Nanobody edits against an HMA domain-containing protein from Prunus

The target was a Prunus HMA domain-containing protein, or possibly one domain of it: MKQKITIEAQIQCDKCRSQAMKIAVAEDGVISVAFQGPNRDKMVITGDGVDAADMAKSLRKKLGYADLVSVEEITEKKA

The starting binder was a nanobody (VHH) of 113 residues: DVQLQASGGGSVQAGGSLRLSCVASQNVSSLPNQGWYRQVPGSQRERVALIYGDIIVYAGSVEGRFTISRDNAKNSIYLQMNNLKPEDSAVYYCRASYDRIYWGQGTQVTVSS

Co-folded model of the target and the binder:
């Protein structure tokens, strides 16, 4: 099952952003990771079978703050 | 669809080296997440190394001994394995993601003491 996961995290610098990317791409099932928002502090992850709670926990442990904002199931043309 | 072809496995004595290759049927510059995994029978497949853009991640057990690299001109990713140990013996798989996750067939690595 494909998912779109949105996590808001404490990302204050390019090095912090690289660390967040490293953690995210290392989770099982992750296809892609992008940063969005005016401060590029929202992580948008596309995945298949990703444990979003575990990802948020891993990010929180490293960055100090990470909030799992949403998990959306992705379906073809969204029936 | 993306098809991945892994090769370069074989038998080697402890302390030796092997280089694994994985050729993609599609331009690898469009595959943002690429990596190598390994599996011993009866165990879960474990991540050995991955590349995402300029980011490289290694399993702790192989860090400093293994190097993942990418050659976009040849549509290939590689795993250079140095100072091999018997516990590195496994079937090695390459993996890539694009619109979904793609796996190559395995290549056996056997390290004898």
């Amino acid at each position: 099952m494909k998912q779109k996961i949105t996590i808001e995290a404490q990302i204050q610098c390019d090095k912090c952003r690289s660390q967040a990317m490293k953690i995210a791409v290392a989770e099982d099932g992750v296809i892609s990771v992008a940063f969005q928002g005016p401060n590029r502090d929202k992580m948008v992850i596309t995945g298949d079978g990703v444990d979003a709670a575990d990802m948020a926990k891993s990010l929180r442990k490293k960055l100090g703050y990470a909030d799992l904002v949403s998990v959306e199931e992705i379906t073809e043309k969204k029936a | 669809d993306v098809q991945l072809q892994a090769s370069g496995g074989g038998s080697v004595q402890a302390g030796g080296s092997l280089r694994l290759s994985c050729v993609a049927s599609q331009n690898v510059s469009s595959l943002p997440n690429q990596g190598w995994y390994r599996q011993v029978p009866g165990s879960q497949r474990e991540r050995v190394a991955l590349i995402y853009g300029d980011i490289i991640v290694y399993a702790g057990s192989v860090e400093g001994r293994f190097t993942i690299s990418r050659d976009n001109a040849k549509n290939s990713i590689y795993l250079q394995m140095n100072n091999l140990k018997p516990e590195d013996s496994a079937v090695y798989y390459c993996r890539a993601s694009y619109d979904r996750i793609y796996w190559g067939q395995g290549t056996q690595v056997t390290v004898s003491s």

The site on the target took in a helical stretch from Ser18 to Ala26, a loop from Glu27 to Val30 and a strand from Ile31 to Val33, along with the strand residues Lys2 and Asp48 and the tail from Glu76 to Ala79. Numbering is sequential along each chain and follows no antibody scheme. All structures and outcomes here were predicted by computation, and none came from an experiment.

A script made each design by editing the baseline, the best design up to that point. The first baseline was the starting nanobody, which could not be placed reliably on the target, so what its residues touched was unknown.

The first design had two edits in the binder's CDR3, tryptophan in place of Arg95 and phenylalanine in place of Asp99. The pair was predicted to destabilize the complex and was dropped. Trading two charges for aromatic rings produced no dependable binding geometry, and neither edit could be blamed separately.

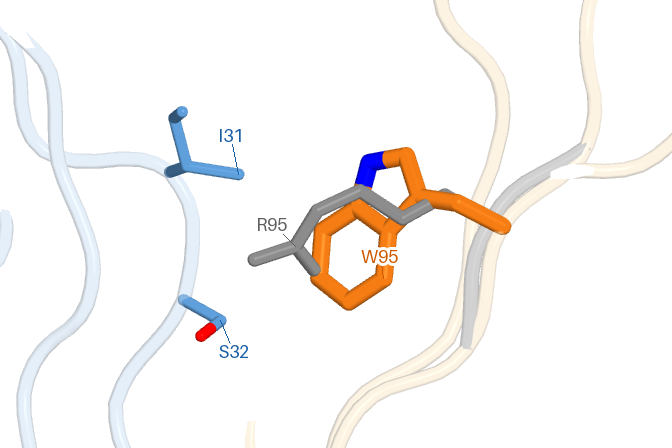
Tryptophan in place of Arg95 near target Ile31 and Ser32, with the old binder overlaid on the new pose, the old side chain gray, the new one orange and target residues blue. Here and below, any dashes link polar atoms that lie close in one sampled model; the text goes by what most predictions agree on, which may be fewer bonds.

The second design put glycine in place of Arg95 and arginine in place of Tyr98, moving a positive charge along CDR3. The modelled interaction got weaker, and the contacts stayed uncertain. Both designs so far had removed Arg95, which hinted that it was useful, though each carried another edit.

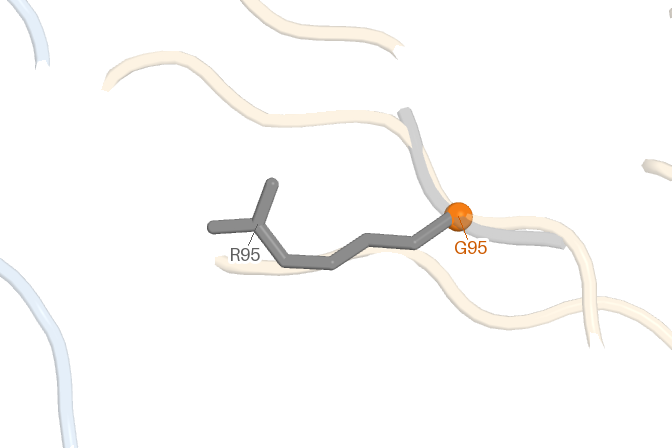
Glycine in place of Arg95, with the old binder overlaid and no target residue near enough to draw.

Glycine in place of Asp99 came next, removing a carboxylate from CDR3. This was a poorer predicted binder than the baseline. Glycine may have loosened the loop, but there was no trustworthy pose to check that against.

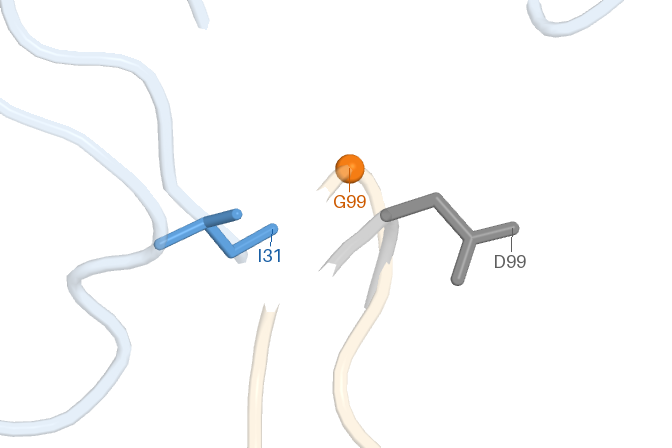
Glycine in place of Asp99, shown with target Ile31.

The fourth design combined isoleucine in place of Asn33, in CDR1, with methionine in place of Ser97, in CDR3. Predicted binding was essentially unchanged, and the edits were not kept. The binder did, however, take up a defined position, with Ile33 against target Val25, Val30 and Ile31, and Met97 against target Gly29 and Ile31. Either these nonpolar contacts added little, or one edit offset the other.

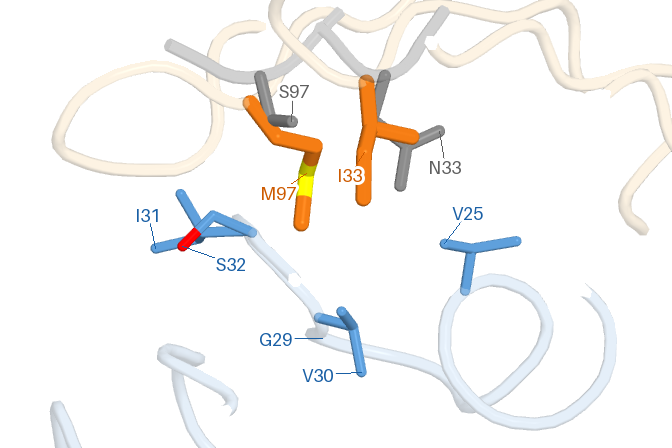
Isoleucine in place of Asn33 and methionine in place of Ser97, with target Val25 and Gly29 to Ser32.

In CDR2, lysine in place of Tyr52 exchanged an aromatic ring for a flexible, positively charged chain. The edit was predicted to destabilize the complex. No contacts could be assigned to the lysine, so the cost may have come from either the lost ring or the added charge.

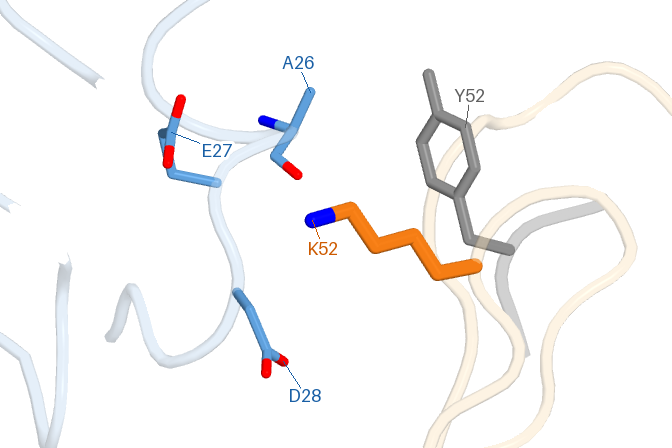
Lysine in place of Tyr52, with the old binder overlaid, near target Ala26, Glu27 and Asp28.

Glutamine in place of Tyr52 was then paired with valine in place of Ile55, also in CDR2. The result was a poorer predicted binder with no settled position. Both edits reduced the loop's nonpolar surface, a possible reason for the loss.

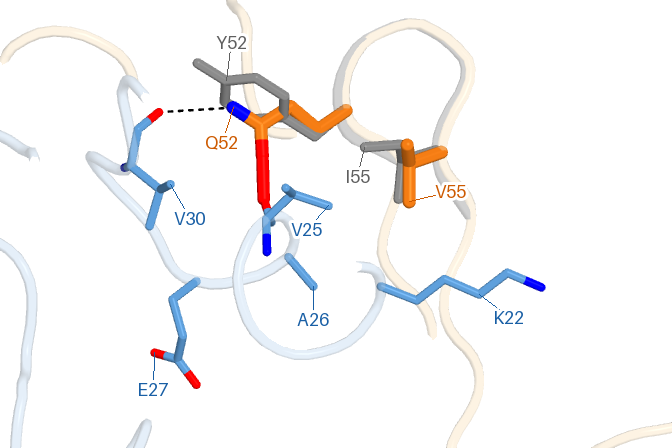
Glutamine in place of Tyr52 and valine in place of Ile55, in an overlay with target residues including Lys22, Val25 and Ala26.

The seventh design had glutamate in place of Val57, bringing a negative charge to a small hydrophobic position in CDR2. The modelled interaction weakened. The placement was too uncertain to show why.

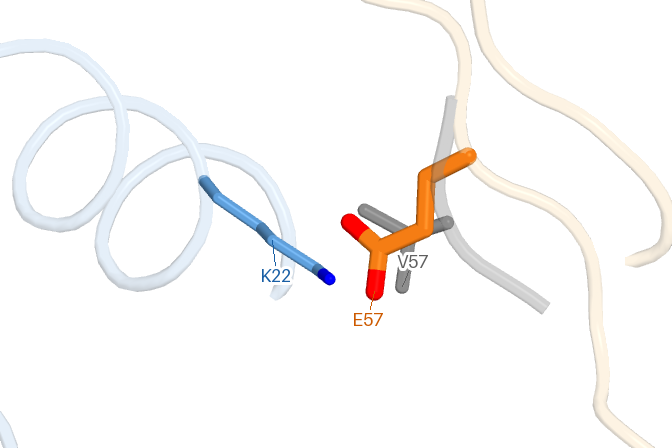
Glutamate in place of Val57, shown with target Lys22.

Serine in place of Ile101 put a small polar side chain near the end of CDR3. Predicted binding fell below that of the baseline. Lost hydrophobic bulk was a plausible cause, although the serine's contacts were unresolved.

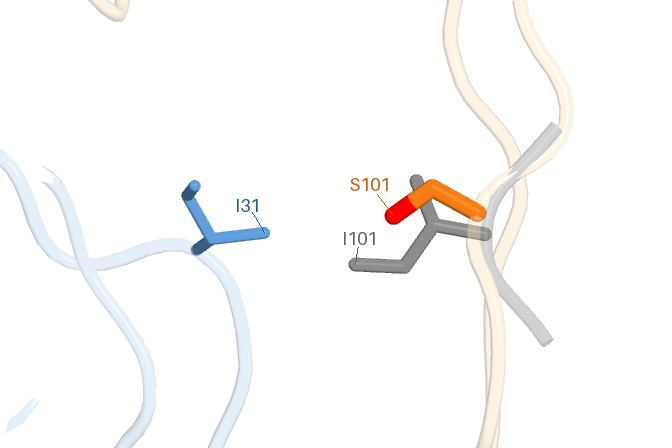
Serine in place of Ile101, with the old binder overlaid, near target Ile31.

The ninth design carried glutamine in place of Leu50 and methionine in place of Tyr52, both in CDR2. Together they were predicted to destabilize the complex. No reliable interface emerged, and the added polarity at one position could not be separated from the missing ring at the other.

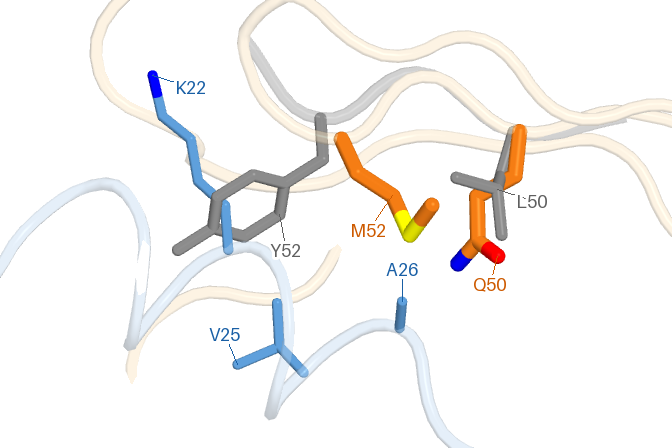
Glutamine in place of Leu50 and methionine in place of Tyr52, in an overlay with target Lys22, Val25 and Ala26.

Glutamate in place of Asp99 kept the charge in CDR3 and lengthened the side chain by one carbon. The modelled interaction got weaker, with no firm contacts to explain it. Since the designs with phenylalanine or glycine here had also lost ground, the short aspartate may have suited the loop's shape.

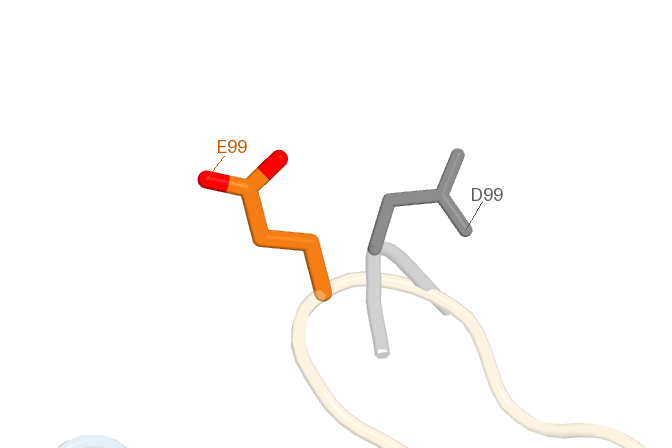
Glutamate in place of Asp99, with the old binder overlaid and no target residue within drawing range.

The eleventh design put arginine in place of Tyr52 and leucine in place of Ile55, adding a charge to CDR2 and shifting a side-chain branch. It was a poorer predicted binder. Its position on the target was doubtful, leaving the cause open.

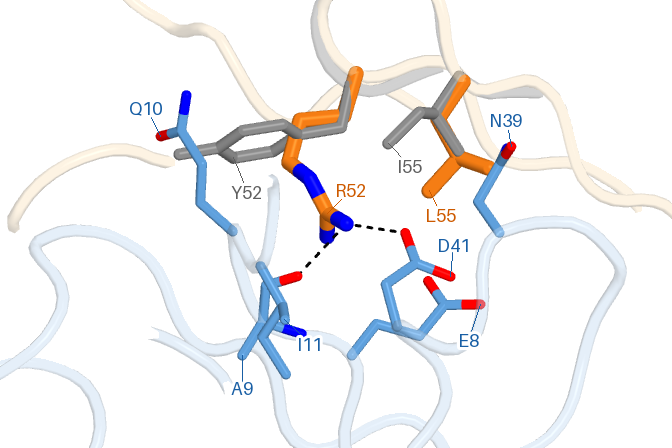
Arginine in place of Tyr52 and leucine in place of Ile55, in an overlay with target Glu8 to Ile11, Asn39 and Asp41.

Threonine in place of Val57 preserved the branched shape of this CDR2 residue while swapping a methyl for a hydroxyl. The edit was predicted to destabilize the complex. Contacts again could not be trusted, but the losses with both threonine and glutamate suggested a preference for a nonpolar side chain.

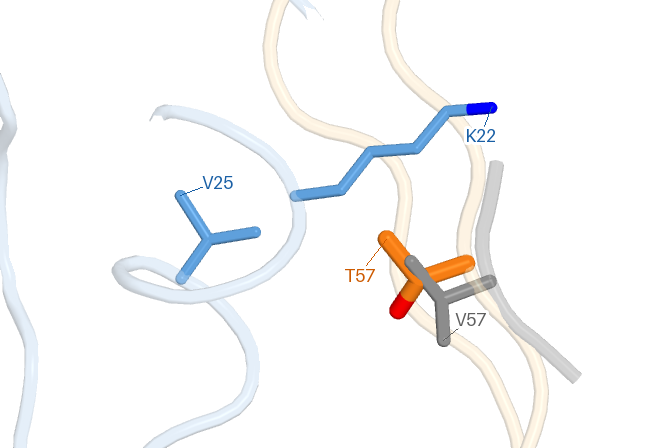
Threonine in place of Val57, shown with target Lys22 and Val25.

Histidine in place of Tyr52 gave CDR2 a smaller, more polar aromatic ring. The modelled interaction became weaker, no clear pose appeared, and the starting nanobody remained the baseline. Every design lacking Tyr52 had fared worse, which pointed to a role for its large phenolic ring.

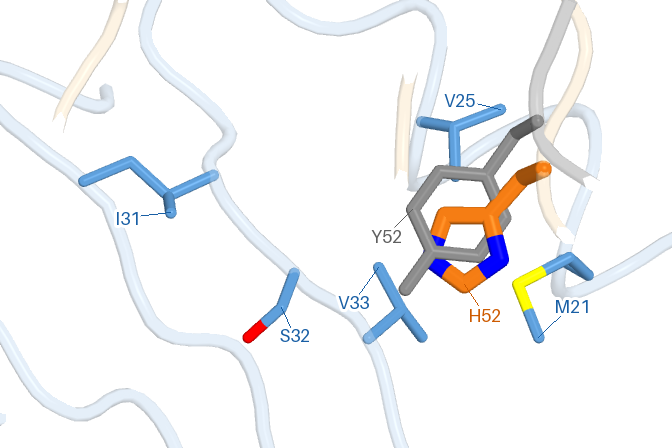
Histidine in place of Tyr52, shown with target Met21, Val25 and Ile31 to Val33.

The fourteenth design had isoleucine in place of Asn33 as its only edit. It was predicted to stabilize the complex and became the baseline. The binder sat in a defined position, with Ile33 of CDR1 resting on target Val25, Val30 and Ile31. A branched hydrocarbon probably matched this hydrophobic patch better than an amide, which is costly to bury without hydrogen-bond partners. The fourth design had differed only by Met97, so that methionine appeared to have cancelled the benefit.

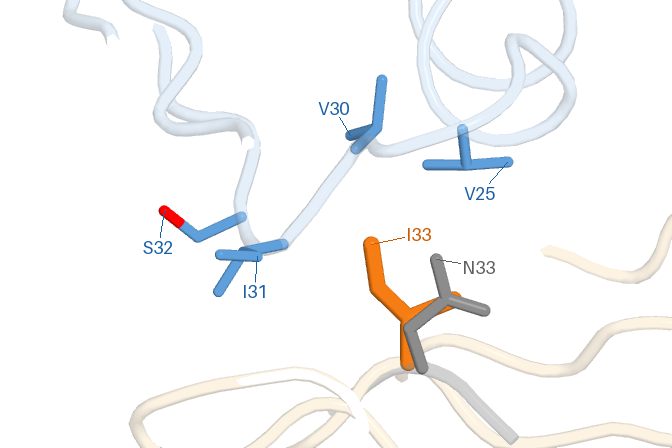
Isoleucine in place of Asn33, shown with target Val25, Val30, Ile31 and Ser32.

With Ile33 carried forward, the next design added asparagine in place of Pro32, in CDR1, and tryptophan in place of Arg100, in CDR3. Pro32 had made no consistent contact with the target, and Arg100 had only grazed target Ile31. The modelled interaction got much stronger, and both edits entered the baseline. Asn32 lay against target Ser32, while Trp100 reached target Lys2, Asp48 and Lys78. An indole offers a broad face to the hydrocarbon stems of lysines, whose positive charges would tend to repel an arginine. Removing the proline may also have let CDR1 settle closer to the target strand. Neither edit was tried alone, so the gain belonged to the pair.

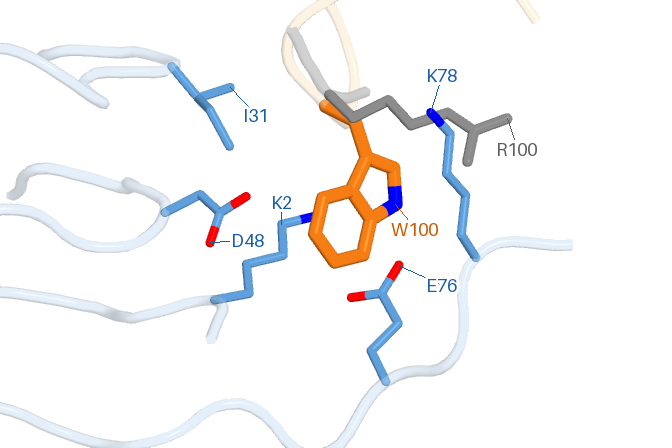
Tryptophan in place of Arg100, shown with target Lys2, Ile31, Asp48, Glu76 and Lys78.

The sixteenth design put histidine in place of Tyr52 and threonine in place of Ser97. In the baseline, Tyr52 had lain against target Met21, Val25 and Val33 and hydrogen-bonded to the Val33 backbone. Ser97 had touched target Ile31 and hydrogen-bonded to its backbone. This was a far poorer predicted binder, and it was discarded. Thr97 retained the serine's contacts, whereas His52 still met target Met21 and Val25 but lost both the packing and the hydrogen bond at Val33. Histidine was probably too short to bridge helix and strand as tyrosine had. That agreed with its earlier loss as a single edit, though a cost from threonine's extra methyl could not be excluded.

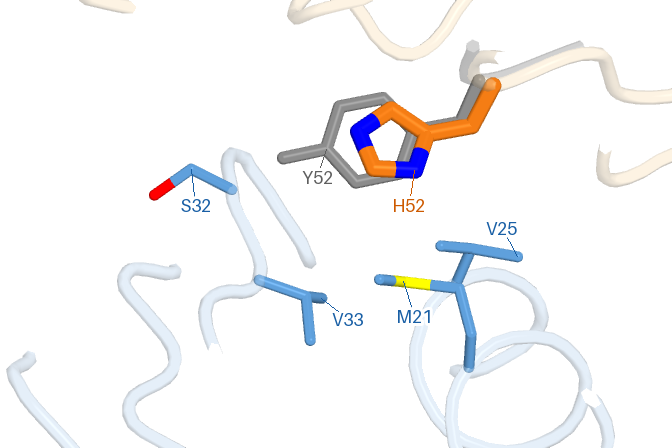
Histidine in place of Tyr52, shown with target Met21, Val25, Ser32 and Val33.

The seventeenth design had isoleucine in place of Val28, in CDR1, and valine in place of Leu50, in CDR2. Binder Val28 had had no lasting contact with the target, and Leu50 had rested on target Val25. The pair was predicted to stabilize the complex and was kept. Ile28 likewise found no regular partner, and Val50 still touched Val25. The new contacts arose elsewhere: binder Tyr37, in the framework, packed against target Asp28 and hydrogen-bonded to it, and binder Arg95 gained a hydrogen bond to that aspartate's backbone. The shorter valine may have let this face of the nanobody draw nearer the target loop, but an indirect effect of Ile28 was also possible.

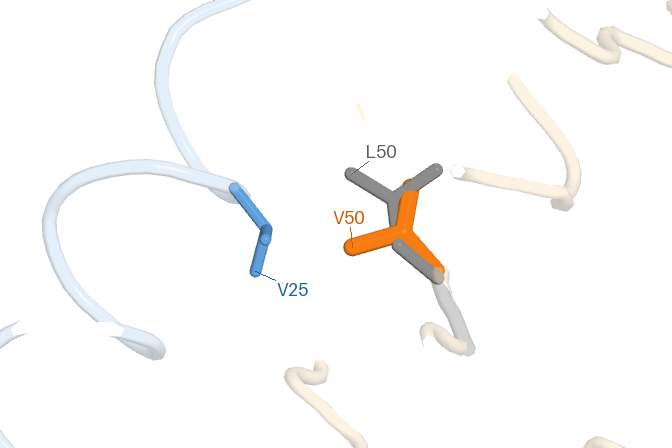
Valine in place of Leu50, shown with target Val25.

That design was the best overall, a far better predicted binder than the start, with a confidently modelled interface. It carried Ile28, Asn32, Ile33, Val50 and Trp100, and its sequence was: DVQLQASGGGSVQAGGSLRLSCVASQNISSLNIQGWYRQVPGSQRERVAVIYGDIIVYAGSVEGRFTISRDNAKNSIYLQMNNLKPEDSAVYYCRASYDWIYWGQGTQVTVSS

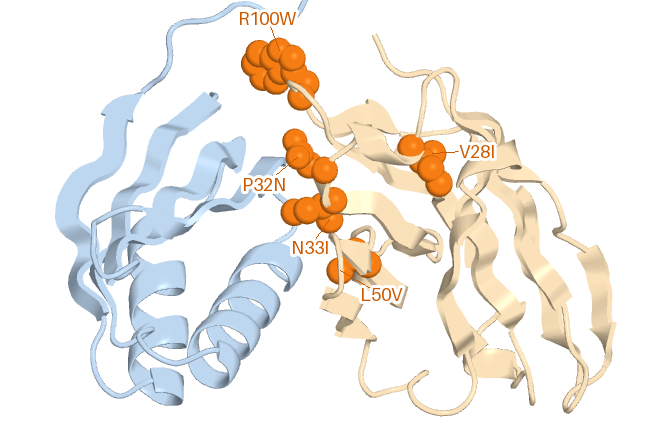
The whole final complex, with the target pale blue, the binder pale orange and the side chains that differ from the start as orange spheres.

The predictions favored a binder that covered the hydrophobic patch around target Val25 with nonpolar side chains. In the final complex, binder Ile33 lay on target Val25 and Val30, and the compact Val50 also met Val25. Binder position 52 did best with tyrosine, long enough to cover target Met21, Val25 and Val33 and bond to the Val33 backbone. Aliphatic residues continued along the target helix, with binder Ile55 against Ser18, Met21 and Lys22, and binder Val57 against Lys22.

Around that patch, the predictions favored polar side chains able to bond to the target's backbone. Binder Arg47 did so at Ala26, binder Arg95 at Asp28 and Val30, and the small binder Ser97 at Ile31. Binder Tyr37 added its bond to target Asp28, and Asn32 contacted target Ser32. In CDR3, the favored arrangement had a large aromatic at position 100 against target Lys2, Asp48 and Lys78, the backbone of Asp99 bonded to target Lys2, and a hydrophobic Ile101 over target Gly29 and Ile31.

The edits to avoid, on these predictions, were replacements of binder Tyr52 or Asp99, polar residues at positions 57 and 101, and methionine at position 97. Replacing Arg95, Tyr98 or Ile55, or putting glutamine at position 50, also looked unfavorable, though less certainly, because those edits were only tried in pairs.